A protein surface that mixes acidic side chains with greasy ones poses an awkward problem: a binder has to cover the hydrophobic parts without stripping water from charges it cannot pair with. The site considered here, on a DUF6985 domain-containing protein from Streptococcus, is such a surface, built largely from loops.

The target sequence: MKIVHPVFGELTFNNGWTKSIKLNIFKKEFSVEINIDADEDAVFDENQIKAFEFFFSDIQNCVTQAENGIVGYYNSIIDEVIDRLDSDSNFGQKLLNAKDNPSEIFKFLTVKQIMIPMNFDDNTREAGFICYCEWDIENGVGIKYINEQISEIGFQDILL

The starting design, a 64-residue minibinder: QIEVEQIDDNLFVELEFGGNWFYVSLDRKQPRGTKMDYEDPGPSFADKRKVKRIVKAVLEEYRQ

A model of the two together, with the target as the first chain:
């Protein structure tokens, strides 16, 4: 099912309204699926429309925030990840050596989606990146923005 | 199949979706604090999103 929206452009329904873009982030280029979280009736909240417009109006600012923020997040959680690995594991050492090293941290990440979630609050714009990460295949990484400022980095579920 | 209980300003929504039971709570006046719980082994992210859409529809009916 496809629609053309005056702001979003052409969208295809696949558990939300989707389109693909190319994005340069974490010193790599990704094919990223934008997903506007809405039902098949294609009724979008005004805050979702605004979130899309504002997020993409200065996408480089959002990218820069993510690249800076992910380093702090990694450093804050990675010791617990390493502690759950076997002693002297090669993977555990690779994770340890990447601390405070953005270029090494970025190698662990694949950006999968830009989510414009369904938002119950009419006064805020929500958006975020959903990423695969090598250190937590099950939970991934979510980078959540409120009004184009990172509010949280955590599991992908923060972007529900 | 959707069960809704209101206690003061809180809504408690229970439903089965995709083979999982979901337990969703929210403050109908400040629904930004919506919390979703589910039984192990948890549902897919896709199913969590579908349940969120269902709960939003419930909230909108309850506000009217």
């Amino acid at each position: 099912m496809k629609i053309v929206h005056p702001v979003f452009g052409e969208l295809t329904f696949n558990n939300g309204w989707t389109k693909s873009i190319k994005l340069n982030i974490f010193k790599k280029e990704f094919s990223v699926e934008i997903n506007i979280d809405a039902d098949e009736d294609a009724v979008f909240d005004e805050n979702q429309i605004k979130a899309f417009e504002f997020f993409f109006s200065d996408i480089q600012n959002c990218v820069t925030q993510a690249e800076n923020g992910i380093v702090g997040y990694y450093n804050s959680i990675i010791d617990e990840v390493i502690d759950r690995l076997d002693s002297d594991s090669n993977f555990g050492q690779k994770l340890l050596n990447a601390k405070d090293n953005p270029s090494e941290i970025f190698k662990f990440l694949t950006v999968k989606q830009i989510m414009i979630p369904m938002n119950f609050d009419d006064n805020t714009r929500e958006a975020g990146f959903i990423c695969y990460c090598e250190w937590d295949i099950e939970n991934g990484v979510g980078i959540k923005y409120i009004n184009e400022q990172i509010s949280e980095i955590g599991f992908q579920d923060i972007l529900l | 199949q959707i069960e809704v209980e209101q206690i003061d300003d809180n809504l408690f929504v229970e439903l089965e979706f995709g083979g999982n039971w979901f337990y969703v709570s929210l403050d109908r006046k400040q629904p930004r604090g919506t919390k979703m719980d589910y039984e192990d082994p948890g549902p897919s992210f896709a199913d969590k999103r579908k349940v969120k859409r269902i709960v939003k529809a419930v909230l909108e009916e309850y506000r009217q």

Every structure here is modeled, and every verdict on binding is a prediction drawn from it, not a measurement.

The binder lays its helix across the site, with its fourth strand alongside. In each design below, the residues replaced are the binder's, and the partners they touch are the target's.

The first design puts lysine in place of Arg32, glutamine in place of Arg49 and alanine in place of Lys52. On the strand, Arg32 forms a salt bridge with Asp121; on the helix, Arg49 pairs with Asp37, and Lys52 hydrogen-bonds to the backbone of Met118 and Leu160. Predicted affinity is about the same, so the starting design stays. Both arginine salt bridges go, but Gln49 hydrogen-bonds to Asn15, Asn35 and Asp37, which may compensate.

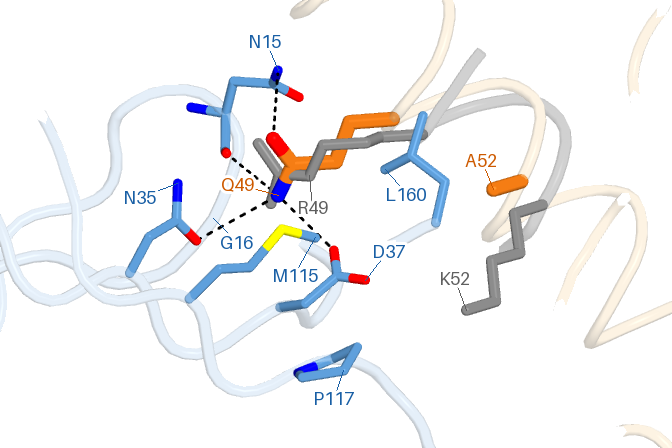
Glutamine in place of Arg49 and alanine in place of Lys52 near target Asp37 and Leu160, with old side chains gray, new ones orange and target residues blue. Each close-up shows one of several predicted models, with close polar atoms joined by dashes; only those that persist from model to model count as bonds in the text.

Next come tyrosine in place of Phe45, leucine in place of Lys52 and methionine in place of Arg53, all on the helix. Phe45 rests against Ile130 and Leu160, Lys52 holds the target's backbone, and Arg53 pairs with Asp37. Predicted affinity decreases. Tyr45 keeps similar packing, but Leu52 cannot make the lysine's hydrogen bonds and Met53 only grazes the acidic loop, so lost polar contacts are the likely cost.

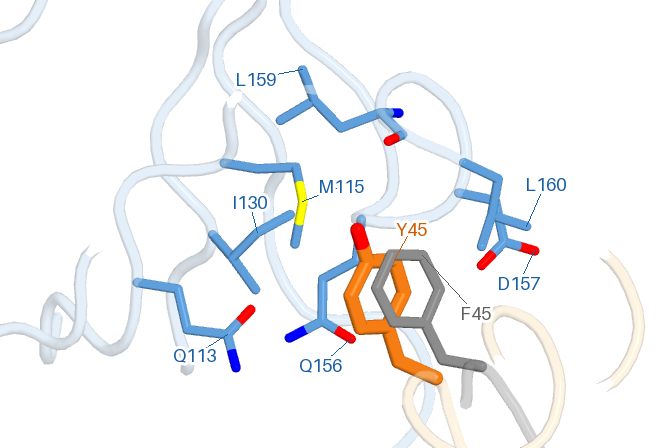
Tyrosine in place of Phe45, beside target Ile130, Leu159 and Leu160.

Another design has valine in place of Pro31, tyrosine in place of Arg49 and valine in place of Leu59. Pro31 on the strand and Leu59 on the helix both touch Phe120, while Arg49 pairs with Asp37. The calculation shows no real preference, and nothing is kept. The binder shifts and Val59 loses Phe120, perhaps offset by Tyr49 lying against Met115 and Leu160 while hydrogen-bonding to Asp37.

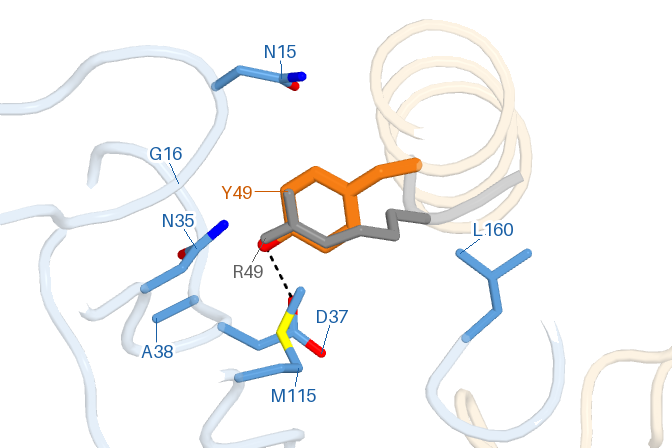
Tyrosine in place of Arg49, near target Asp37 and Met115.

The helix then takes methionine in place of Arg49, leucine in place of Lys50 and leucine in place of Arg53. All three originals contact Asn15, and both arginines pair with Asp37. This design is strongly disfavored, and no reliable complex emerges. Removing three positive charges opposite an acidic loop is a plausible cause.

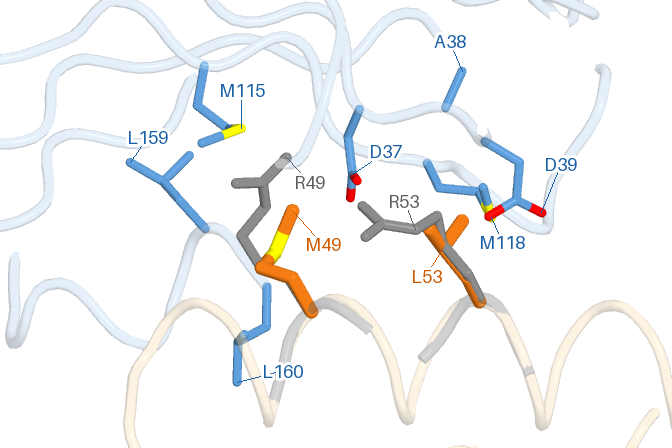
Methionine in place of Arg49 and leucine in place of Arg53, overlaid on the earlier pose near target Asp37 and Asp39.

Lysine in place of Arg32 and glutamine in place of Arg49 return, now with tyrosine in place of Leu59. The old residues meet Asp121, Asp37 and Phe120, respectively. Predicted affinity increases, making this the best design so far. Gln49 hydrogen-bonds to Asn15 and Asp37, Tyr59 leans on Phe120, and the binder's Arg63 gains a salt bridge to Asp122. Contact between aromatic rings may help, though this design also differs from the first in retaining Lys52.

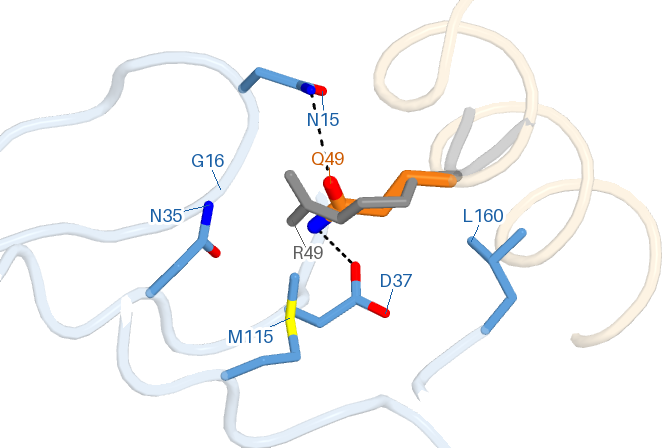
Glutamine in place of Arg49, near target Asn15 and Asp37.

On that background come leucine in place of Lys32, threonine in place of Lys48 and phenylalanine in place of Tyr59. Lys32 brushes Asp121, Lys48 on the helix pairs with Asp157, and Tyr59 touches Phe120. The predicted effect is strongly negative. With no trustworthy placement to inspect, losing the Asp157 salt bridge is only a suspect.

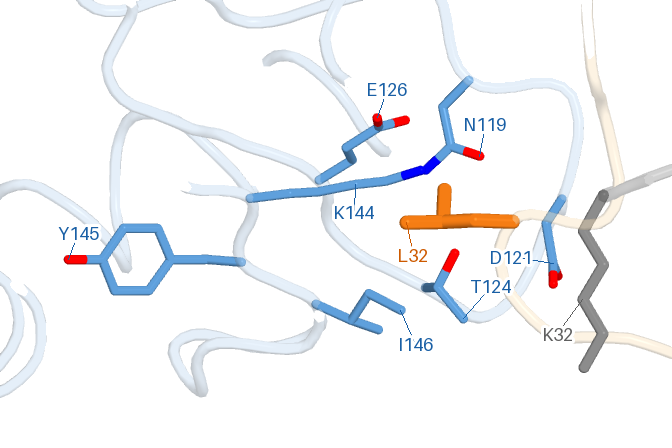
Leucine in place of Lys32, near target Asp121 and Thr124.

The following design uses alanine in place of Phe45, serine in place of Ala46 and methionine in place of Gln49. Phe45 sits among Met115, Ile130 and Leu160, Ala46 skims Asn15, and Gln49 bonds to Asn15 and Asp37. It comes out far behind in the prediction, its position uncertain. Alanine probably leaves bare the hydrophobic patch that the ring covered.

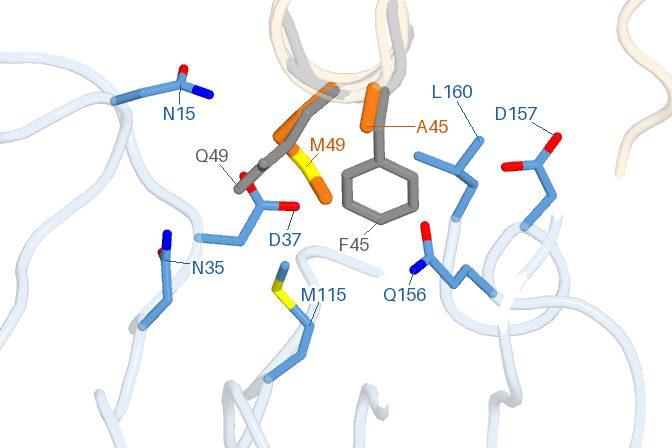
Methionine in place of Gln49 and alanine in place of Phe45, overlaid on the earlier pose near target Met115 and Leu160.

A single mutation puts methionine in place of Gly33, a strand residue with no lasting target contact. Predicted affinity increases sharply, and this becomes the best design so far. Met33 reaches Phe120, while the binder's Lys52 trades its contact with that ring for a salt bridge to Asp37. A flexible, nonpolar side chain likely fills space that glycine left empty.

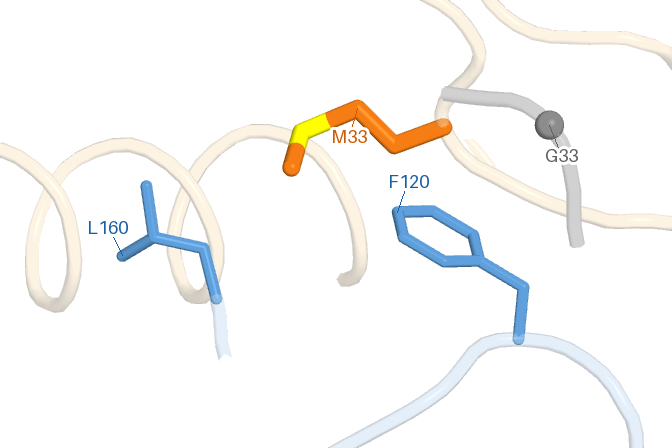
Methionine in place of Gly33 near target Phe120 and Leu160, with the old binder overlaid on the new pose.

Next are histidine in place of Tyr38, methionine in place of Gln49 and alanine in place of Val55. Tyr38 on the strand grazes Asp157, Gln49 bonds to Asn15, and Val55 on the helix touches Phe120. Predicted affinity holds level, and the mutations are dropped. His38 makes no stable contact and Ala55 hardly reaches Phe120, but Met49 settles against Asp37 and Met115, possibly balancing the losses.

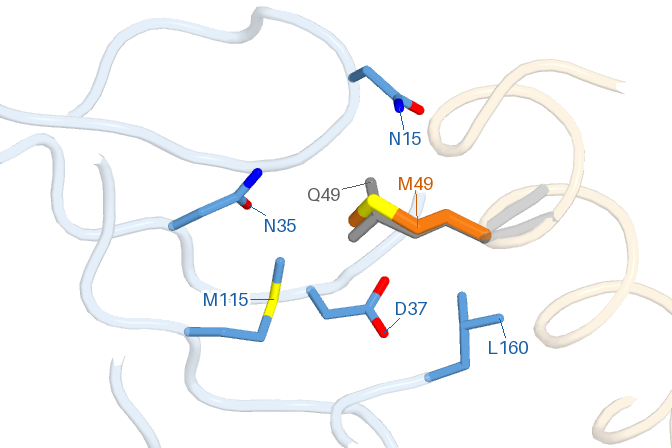
Methionine in place of Gln49, near target Asp37 and Met115.

Three aromatics follow: phenylalanine in place of Met33, tyrosine in place of Val55 and tryptophan in place of Lys56. Each original touches Phe120, and Lys56 also pairs with Asp45 and bonds to the backbone of Asn119. The calculation heavily disfavors this design. The new rings all reach Phe120, but the binder's Pro31 and Tyr59 lose it, and the lysine's polar contacts vanish. Crowding and the missing charge may both contribute.

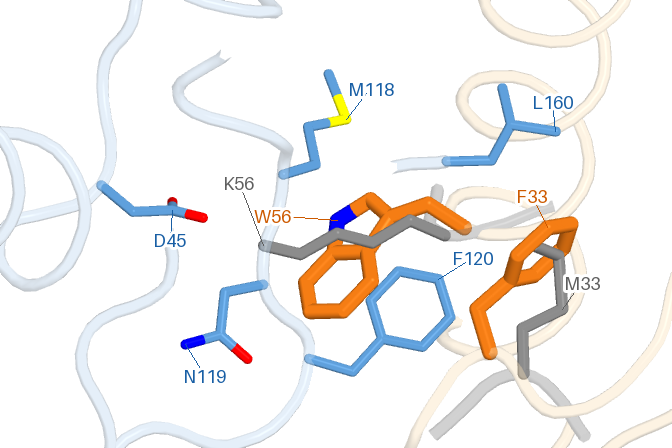
Tryptophan in place of Lys56 and phenylalanine in place of Met33, near target Asp45 and Phe120.

Alanine in place of Lys52 now appears alone. The lysine pairs with Asp37 and bonds to the backbone of Met118. The predicted effect is negative. Ala52 touches only Leu160, suggesting that the lysine's reach and charged tip matter.

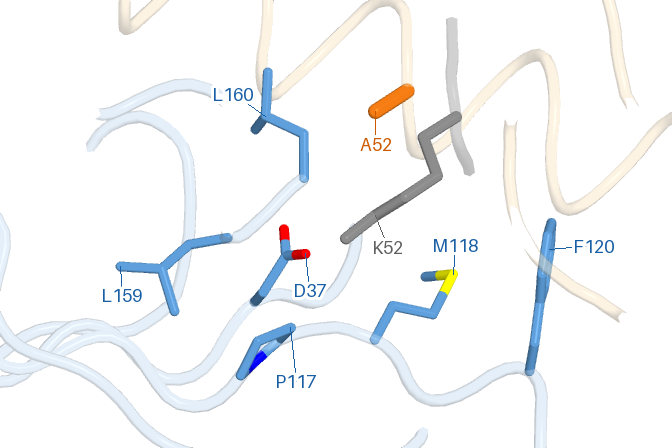
Alanine in place of Lys52, near target Asp37, Met118 and Leu160.

Alanine in place of Val55 also appears alone, shortening a side chain that touches Phe120. The prediction is essentially unchanged, and valine stays. Ala55 only brushes the ring, so this contact seems to contribute little.

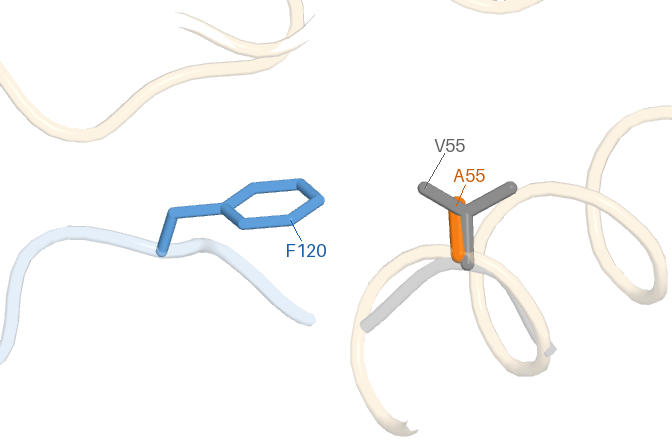
Alanine in place of Val55, beside target Phe120.

Another design combines arginine in place of Met33, valine in place of Phe45 and serine in place of Lys56. Met33 and Lys56 flank Phe120, the lysine also pairing with Asp45, while Phe45 covers the Ile130 patch. Predicted affinity decreases steeply, and the binder has no dependable placement. Disturbing both hydrophobic regions and a salt bridge at once is probably too much.

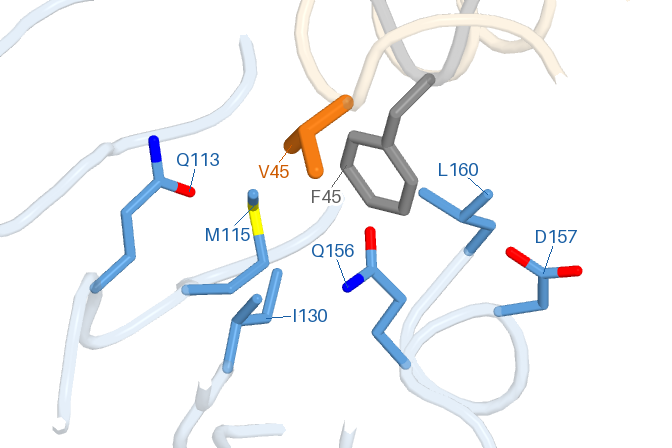
Valine in place of Phe45, near target Met115 and Ile130.

Then come asparagine in place of Lys52, histidine in place of Arg53 and isoleucine in place of Tyr59. The two basic residues share Asp37, and the tyrosine rests on Phe120. This design falls far behind in the prediction, without a credible bound arrangement. The shorter, largely neutral replacements at 52 and 53 presumably cannot sustain the salt bridges.

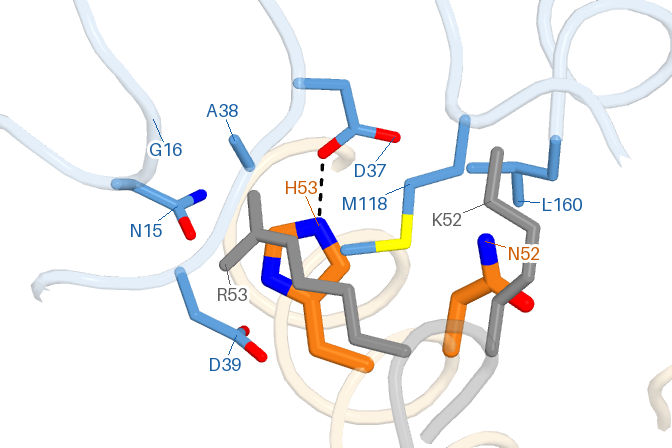
Histidine in place of Arg53 and asparagine in place of Lys52, near target Asp37 and Met118.

The next set is isoleucine in place of Phe45, tyrosine in place of Lys56 and lysine in place of Arg63. Phe45 covers the Ile130 patch, Lys56 pairs with Asp45, and Arg63, in a loop, lightly touches Asp122. The predicted effect is large and negative. The complex is too uncertain to interpret, though losing the flat ring or the Asp45 salt bridge could be responsible.

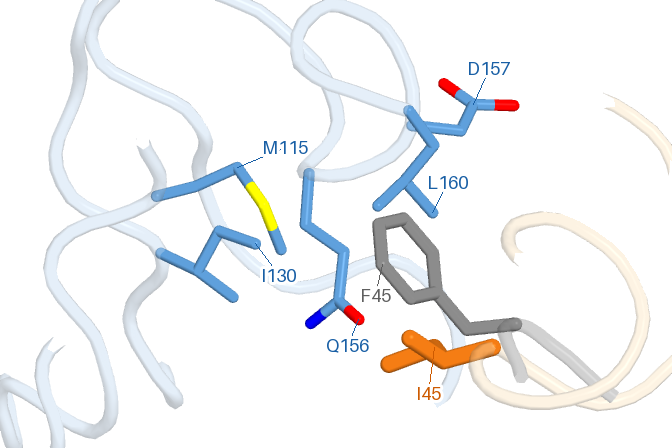
Isoleucine in place of Phe45, near target Ile130 and Leu160.

A further design carries threonine in place of Leu15, lysine in place of Pro31 and leucine in place of Gln49. Leu15, on the second strand, has no regular target partner; Pro31 touches Phe120, and Gln49 bonds to the target's Asn15. It is favored by the calculation and becomes the best design so far. Thr15 stays off the interface, Lys31 meets Asp121, Leu49 lies against Asp37, Met115 and Leu160, and the binder's Tyr59 gains a hydrogen bond to the backbone of Phe120. Added packing and a positive charge near Asp121 may both help, but neither is tested alone.

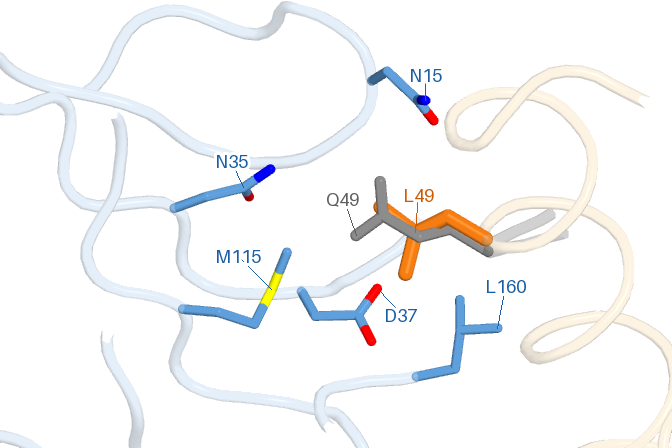
Leucine in place of Gln49, near target Asp37, Met115 and Leu160.

From there come threonine in place of Leu26, phenylalanine in place of Leu49 and asparagine in place of Arg53. Leu26, on the third strand, touches Phe120, Leu49 covers Met115, and Arg53 engages Asn15 and Asp37. Predicted affinity decreases greatly. Thr26 and Phe49 keep those partners, but Asn53 loses Asn15 and swaps the salt bridge for a hydrogen bond, a likely part of the cost.

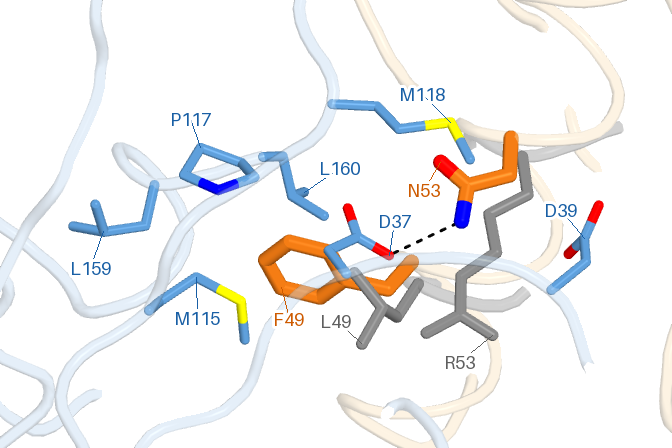
Phenylalanine in place of Leu49 and asparagine in place of Arg53, near target Asp37 and Met118.

The best design overall carries Thr15, Lys31, Lys32, Met33, Leu49 and Tyr59, and comes out far ahead of the start in the prediction.

Its sequence: QIEVEQIDDNLFVETEFGGNWFYVSLDRKQKKMTKMDYEDPGPSFADKLKVKRIVKAVYEEYRQ

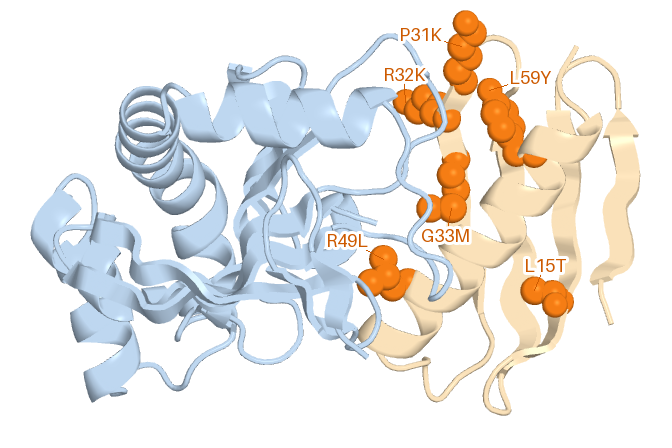
The final complex, with the target pale blue, the binder pale orange and side chains that differ from the start as orange spheres.

The predictions favor a binder that covers two hydrophobic regions of this target. Around target Phe120, methionine at binder position 33 is the clearest single gain, tyrosine fits at 59, and Val55 matters little. Over target Met115, Ile130 and Leu160, the preferred design has phenylalanine at 45 and leucine at 49. Position 49 tolerates varied chemistry, whereas every design replacing Phe45 falls behind, although always with other mutations present.

The calculations also favor long, positive side chains along the binder's helix: Lys52 and Arg53 for target Asp37, Lys56 for target Asp45 and Lys48 for target Asp157, with only Lys52 tested alone. They argue against neutralizing these positions, shrinking the ring at 45, or loading several more bulky aromatics around target Phe120 at once.